# Designing a minibinder against UPF0102 protein D6744_08395

The target was UPF0102 protein D6744_08395 from Planctomycetota, possibly a single domain of it, and the binder had 94 residues.

Target sequence: MADPRAELGLRGERAAERLLKRRGLRLIQRRFACSAGEIDLIMRDGECVVFVEVKTQSDDTHLAPYERVTREKQRRIGRAARFYVTNLRRPPAACRFDVVSVLLPAGQKPRVEHFPDAFIPPAWD

Starting design: KKVKFKEGKGSFEVKSEKDEDGKPIISGEIVVELEDGTIWKTSGEFAADPDVEMSPNFMPDIDKLSKKDQKTIKKTFKKAFKVIDKFIKEAKEQ

Structure prediction before any mutation:
Amino acid sequence: MADPRAELGLRGERAAERLLKRRGLRLIQRRFACSAGEIDLIMRDGECVVFVEVKTQSDDTHLAPYERVTREKQRRIGRAARFYVTNLRRPPAACRFDVVSVLLPAGQKPRVEHFPDAFIPPAWD
Amino acid sequence: KKVKFKEGKGSFEVKSEKDEDGKPIISGEIVVELEDGTIWKTSGEFAADPDVEMSPNFMPDIDKLSKKDQKTIKKTFKKAFKVIDKFIKEAKEQ
């Protein structure tokens, strides 16, 4: 049987990707994973590489999503991003870390909010 | 459509499938077993039409690993990305 939490996460990531594309970003890679960590979406905004954390919820009673990206999670994202950038053929002109909040209420349209430059991981710079 | 590779301690699988809209999805998983027994994995899905000058053709940061592990990783990743680049190119031509 399919895991409902995994299905919810996949739906959230697709909704985030659609919003970001409508805002002019272009997809580079989904679900990058390495031993150091994971990144949900990697997008391009002009010459900027954008690392995106997607926070998906089924109800709206919780705290703001970027406030729920813990320091430890930020650290893992930053390590994965450094791994990714270090191995690019050409270094990017700029990088940033965004959060996308996705609310998927049962039987309703997704509600998607984009928070550009939501955080700078510890020790990133 | 998929390509599997295994040679010694390195392996990968790269797939090209279609999503529910008929658009190609290219995914890959690369696995290397290090000399100390640690399993090292990297995976992801790539855009089928990546009009990006910064498309990844990357190697992991491996300078702290043994020379043998470095050689295995470099060989395995190089072959995997060759297949990924081929699948992306083919998807763009459709």
């Amino acid at each position: 049987m399919a895991d409902p939490r995994a299905e919810l996460g996949l739906r959230g990531e697709r909704a985030a990707e659609r919003l970001l594309k409508r805002r002019g970003l272009r997809l580079i890679q989904r679900r990058f994973a390495c031993s150091a960590g994971e990144i949900d979406l990697i997008m391009r905004d002009g010459e900027c590489v954008v690392f995106v954390e997607v926070k998906t919820q089924s109800d709206d009673t919780h705290l703001a999503p970027y406030e729920r990206v813990t320091r430890e999670k930020q650290r893992r994202i930053g390590r994965a991003a450094r791994f990714y950038v270090t191995n690019l053929r050409r270094p990017p002109a700029a990088c940033r870390f965004d959060v996308v909040s996705v609310l998927l209420p049962a039987g309703q349209k997704p509600r998607v909010e984009h928070f550009p430059d939501a955080f700078i991981p510890p020790a990133w710079d | 459509k998929k390509v599997k590779f295994k040679e010694g301690k390195g392996s990968f699988e790269v797939k090209s499938e279609k999503d529910e809209d008929g658009k190609p999805i290219i995914s890959g998983e690369i696995v290397v077993e290090l000399e100390d027994g640690t399993i090292w994995k990297t995976s992801g899905e790539f855009a089928a039409d990546p009009d990006v000058e910064m498309s990844p053709n990357f190697m992991p940061d491996i300078d702290k690993l043994s020379k043998k592990d470095q050689k295995t990783i470099k060989k395995t990743f190089k072959k995997a990305f060759k297949v990924i680049d081929k699948f992306i190119k083919e998807a763009k031509e459709q």

The binder's fourth strand paired with a target strand, with backbone hydrogen bonds from binder Ser43, Glu45 and Ala47 to target Ala33, Arg30 and Ile28, respectively. Glu45 also formed a salt bridge with Arg30, and binder Phe46 rested against target Gln29. In the following binder loop, Val52 met target Ile28, and Pro60 met Phe83 on a target helix.

All structures and outcomes here were computed, not measured.

## 1. Position 47

With glycine in place of Ala47, predicted affinity decreased, and the starting design was kept. Alanine had touched target Leu27 and hydrogen-bonded to Ile28, whereas the candidate had no reliable pose. Glycine's flexibility may have loosened the strand pairing.

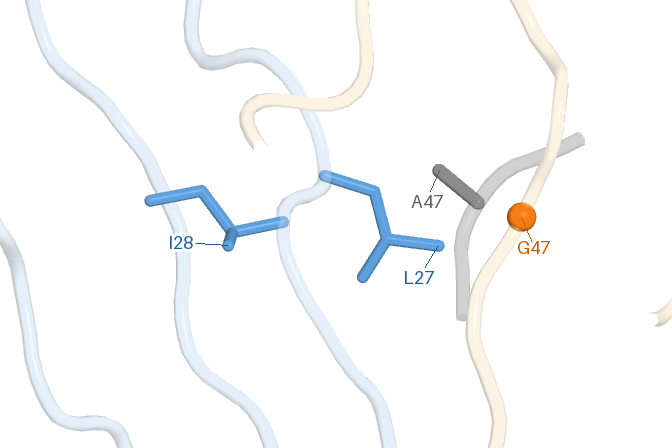
Glycine in place of Ala47, overlaid on the earlier pose by target Leu27 and Ile28, with the old side chain gray, the new orange and target residues blue. The close-ups each come from a single predicted structure, whose polar contacts are dashed; the text goes by what most predictions agree on, which may be fewer bonds.

## 2. Position 56

Isoleucine in place of Pro56 ranked lower and was dropped. Proline had made no steady target contact, yet without it the binder could not be placed confidently. Its rigid ring may have shaped the loop.

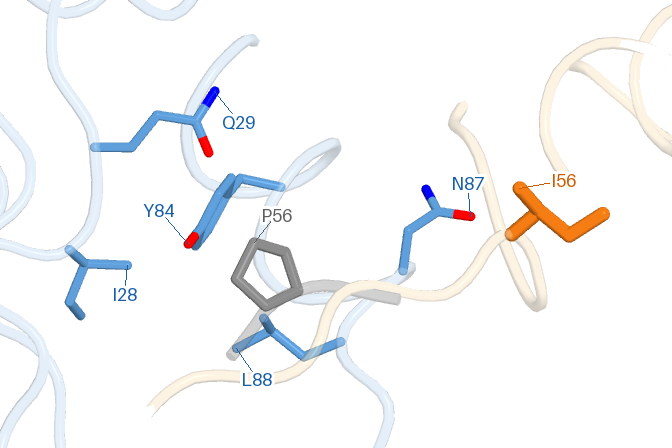
Isoleucine in place of Pro56, overlaid on the earlier pose near target Tyr84, Asn87 and Leu88.

## 3. Positions 20, 42 and 58

Tyrosine in place of Glu20, leucine in place of Thr42 and tyrosine in place of Phe58 together increased predicted affinity, giving a new best design so far. Tyr20 gained contact with target Arg14. Leu42 settled against the hydrophobic target residues Phe32, Cys34 and Phe83, a patch threonine had only grazed. Tyr58 leaned on target Thr86, where phenylalanine had brushed Phe83 and Asn87. This candidate alone could not apportion the credit.

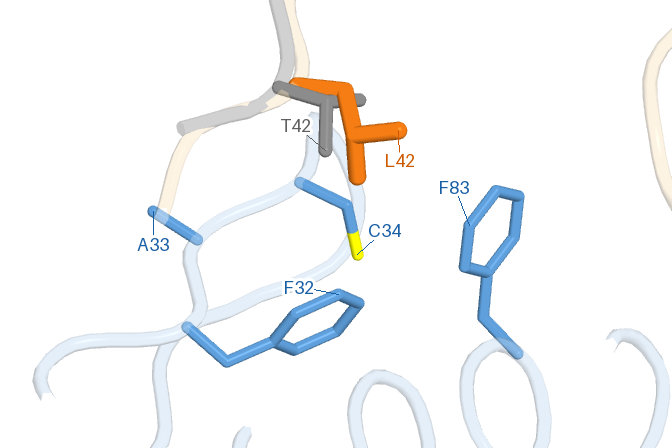
Leucine in place of Thr42, with target Phe32, Ala33, Cys34 and Phe83.

## 4. Position 20

Restoring glutamate in place of Tyr20 weakened predicted binding, so tyrosine stayed. Glutamate replaced the ring's contact with target Arg14 with salt bridges to Arg14 and Arg18. Such pairs may not repay the cost of stripping water from their charges.

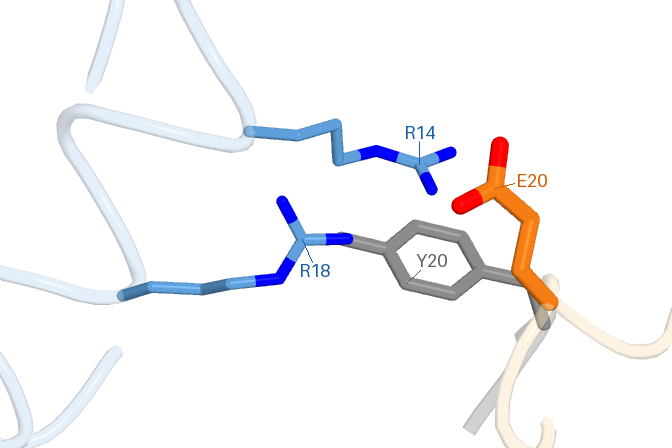
Glutamate in place of Tyr20, with target Arg14 and Arg18.

## 5. Position 43

Phenylalanine in place of Ser43 ranked worse and was set aside. It kept the backbone hydrogen bond to target Ala33 and added side-chain contact there. The contacts did not explain the loss, though the ring may have been too bulky.

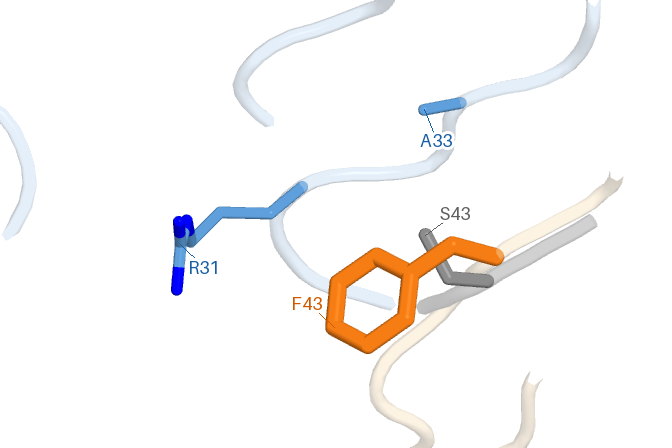
Phenylalanine in place of Ser43, with target Arg31 and Ala33.

## 6. Position 43

Predicted affinity fell sharply with lysine in place of Ser43, and serine was retained. Serine had bonded to target Ala33 through its backbone, but lysine gave no dependable pose. A long, positive side chain probably fitted poorly near target Arg31.

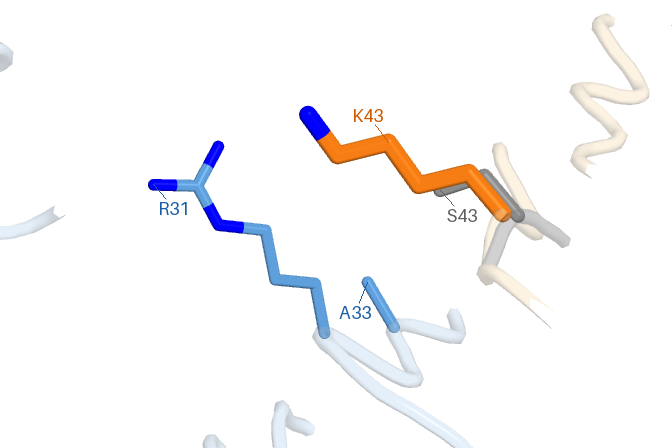
Lysine in place of Ser43, with target Arg31 and Ala33.

## 7. Position 53

Glutamine in place of Glu53 left predicted affinity about unchanged and was not adopted. The salt bridge with target Arg89 vanished, while the backbone hydrogen bond and close contact with it survived. The charge therefore seemed dispensable.

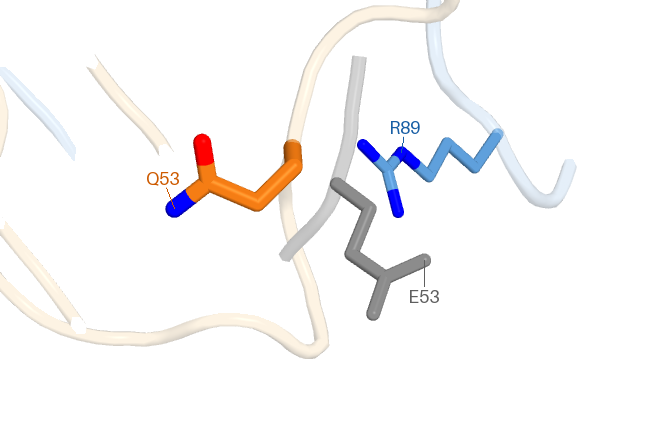
Glutamine in place of Glu53, with target Arg89.

## 8. Positions 43 and 52

A candidate with asparagine in place of Ser43 and glutamate in place of Val52 ranked far lower and was discarded. The originals had engaged target Ala33 and Ile28, respectively, but now no trustworthy pose emerged. Extra bulk on the strand or charge beside hydrophobic Ile28 could have been responsible.

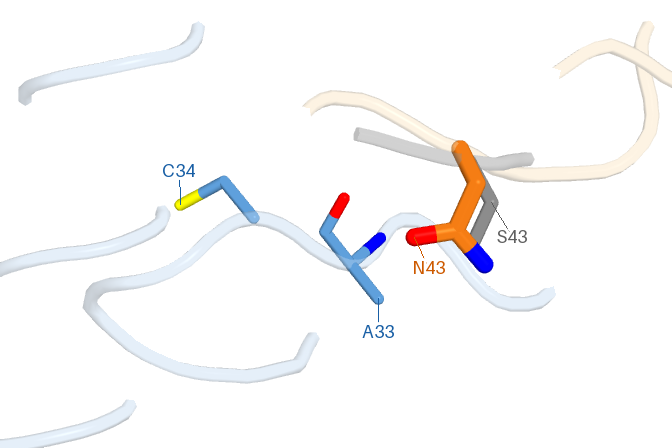
Asparagine in place of Ser43, with target Ala33 and Cys34.

## 9. Position 45

Alanine in place of Glu45 made predicted binding weaker and was not kept. Glutamate had held target Arg30 by both backbone hydrogen bonding and a salt bridge, and with alanine the pose became uncertain. The charge pair may have helped align the strands.

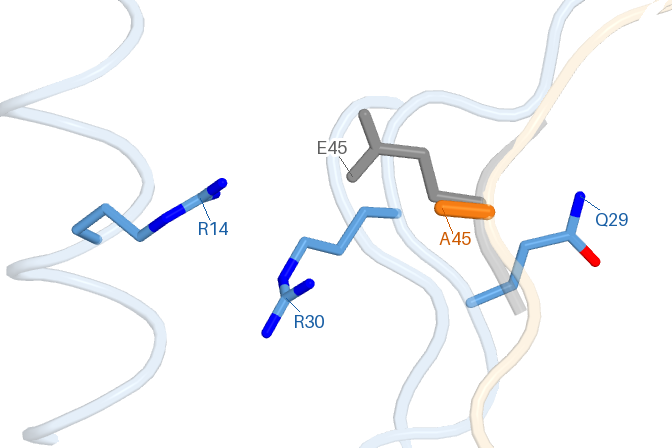
Alanine in place of Glu45, with target Arg14, Gln29 and Arg30.

## 10. Position 20

With arginine in place of Tyr20, predicted affinity fell, and tyrosine again remained. Tyrosine had lain against target Arg14, whereas this candidate had no convincing placement. Repulsion from target Arg14 and Arg18 was a plausible cause.

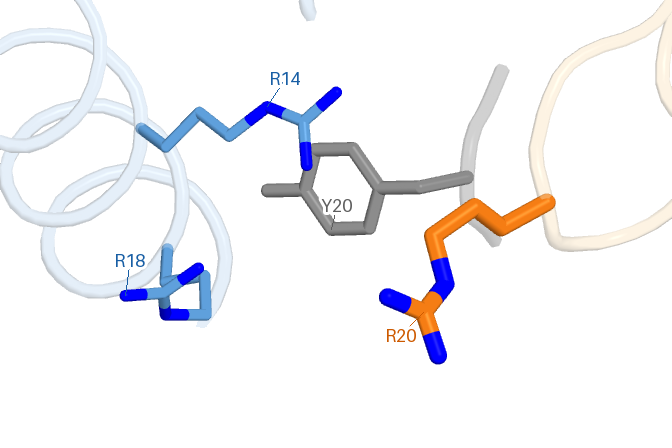
Arginine in place of Tyr20, with target Arg14 and Arg18.

## 11. Position 46

Isoleucine in place of Phe46 raised predicted affinity greatly and became part of the best design so far. Both side chains touched target Gln29, but isoleucine's branched shape favors strands and may have seated this one better. Binder Asp19 gained contact with target Arg30, and Tyr20 hydrogen-bonded to target Glu17. Binder Tyr58 traded target Thr86 for a hydrogen bond to Gln29, while Leu42 left target Phe83.

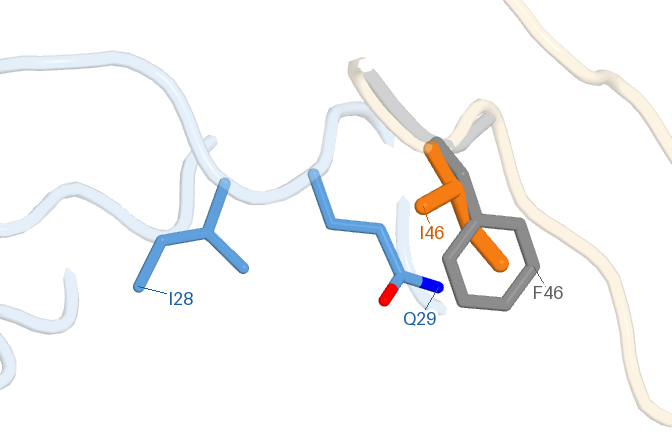
Isoleucine in place of Phe46, with target Ile28 and Gln29.

## 12. Positions 23 and 51

Predicted binding was stronger with glutamate in place of Lys23 and glycine in place of Asp51, and both were carried forward. Position 23 had no steady target contact either way. Asp51 had rested on target Arg26, while glycine only skimmed target Arg44. Binder Glu53 regained its salt bridge with target Arg89, and binder Asp19 no longer sat near the like-charged target Glu17. A freer loop or a more negative binder could have helped, but neither mutation was tested alone.

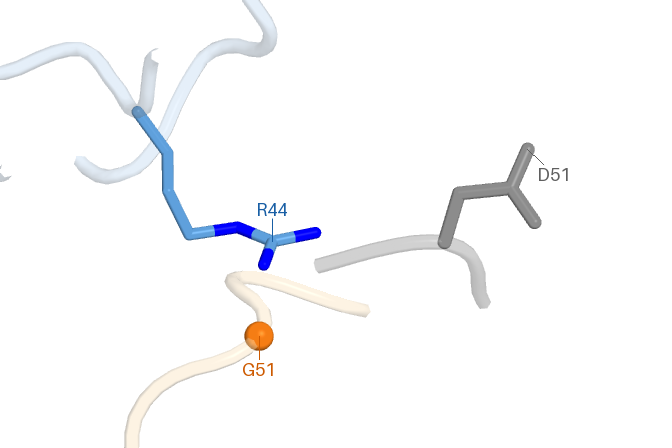
Glycine in place of Asp51 near target Arg44, with the old binder overlaid on the new pose.

## 13. Position 28

Alanine in place of the binder's Gly28 ranked about the same, so glycine stayed. Neither made steady contact with the target. Loop contacts around target Asn87 were reshuffled without evident benefit.

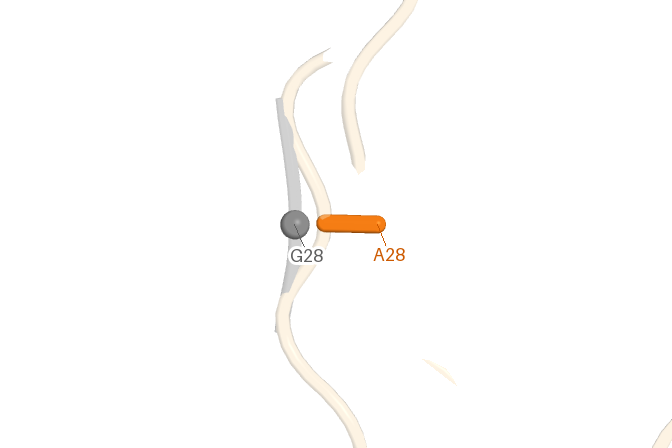
Alanine in place of binder Gly28, with no target residue close enough to draw.

## 14. Position 20

Predicted affinity rose with alanine in place of Tyr20, making this the best design so far. Tyrosine's contacts with target Arg14, Glu17 and Arg30 disappeared, and alanine made no lasting ones. Elsewhere, binder Met54 gained contact with target Tyr84 and Asn87, and Met59 with target Phe83. A small, neutral residue may have let the binder settle better toward that helix.

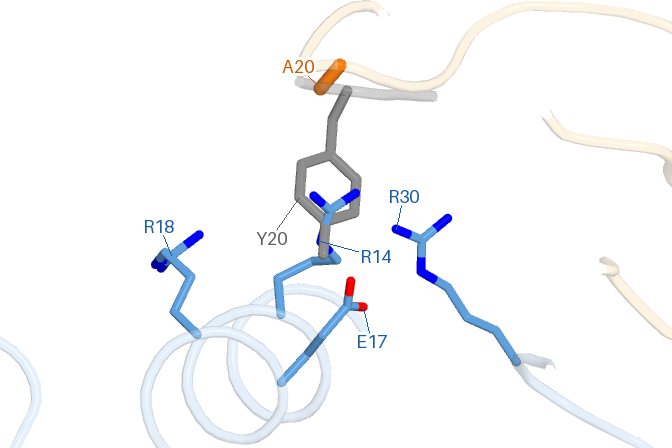
Alanine in place of Tyr20, with target Arg14, Glu17, Arg18 and Arg30.

## 15. Position 40

Leucine in place of Trp40 ranked lower and was rejected. Tryptophan had pressed against target Phe83, while leucine merely brushed target Ser35. The smaller side chain apparently could not replace that aromatic contact.

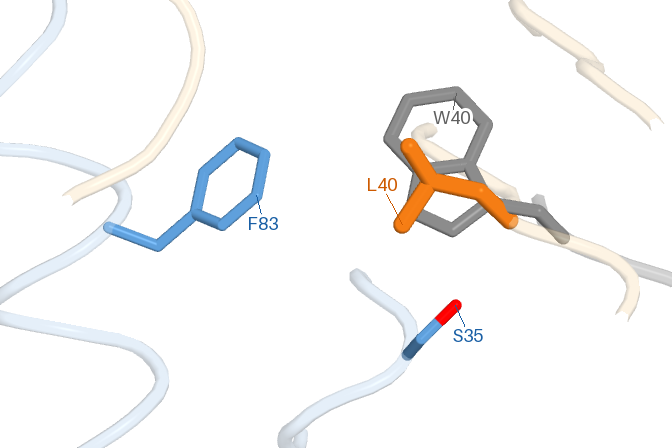
Leucine in place of Trp40, with target Ser35 and Phe83.

## 16. Positions 44 and 77

Glutamate in place of Gly44 and isoleucine in place of Phe77 decreased predicted affinity steeply, and neither was kept. Glycine had lightly touched target Gln29 through Phe32, and glutamate hydrogen-bonded to Gln29. Position 77, in the binder's helix, lost its faint contact with target Asn87. The pose shifted, and binder Leu42 left target Phe32 and Cys34. Crowding at the strand or altered helix packing might have been the cause.

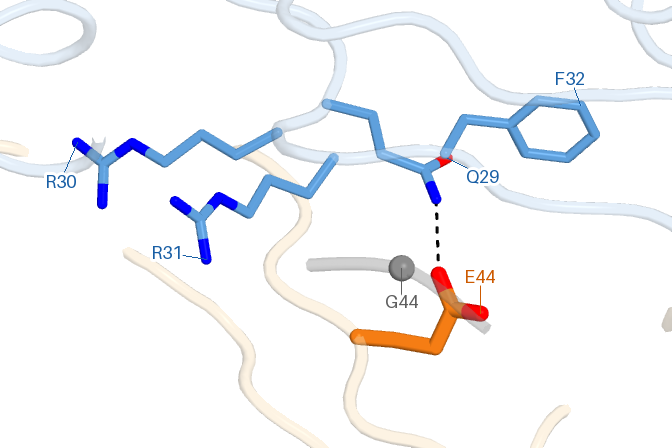
Glutamate in place of Gly44, with target Gln29, Arg30, Arg31 and Phe32.

## What this target wants from a binder

Candidate 14 was the best overall, ranking far above the start with a confidently predicted interface. It carried the new residues Ala20, Glu23, Leu42, Ile46, Gly51 and Tyr58.

Final design: KKVKFKEGKGSFEVKSEKDADGEPIISGEIVVELEDGTIWKLSGEIAADPGVEMSPNYMPDIDKLSKKDQKTIKKTFKKAFKVIDKFIKEAKEQ

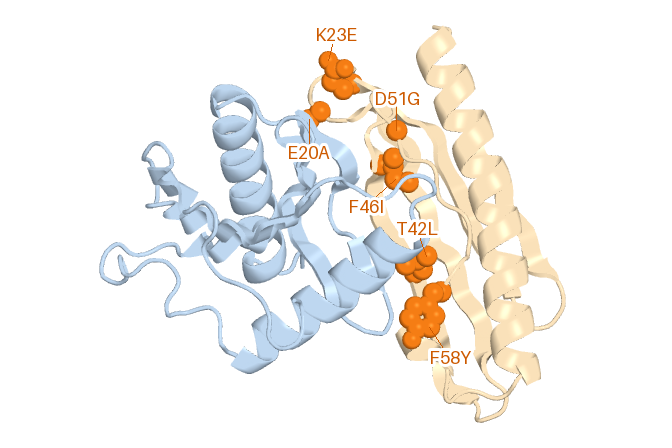
The final complex, with the target pale blue, the binder pale orange and side chains that differ from the start as orange spheres.

The predictions favored a binder strand paired with target Ile28, Arg30 and Ala33. Along it, they preferred a small residue at 43, glutamate at 45 facing target Arg30, isoleucine over phenylalanine at 46, and alanine over glycine at 47. Hydrophobic side chains covered the neighboring patch: binder Trp40 and Met59 met target Phe83, and Leu42 met target Phe32, Cys34 and Phe83. The binder loop from 53 to 58 hydrogen-bonded to target Thr86, Asn87 and Arg89, largely through its backbone, and did better with proline at 56.

The predictions disfavored bulk at binder position 43, leucine at 40 and either charge at 20, where alanine did best. Glutamate at 44 or 52 was suspect, though each was tried only alongside another mutation. Even on this arginine-rich surface, added salt bridges did not guarantee stronger predicted binding.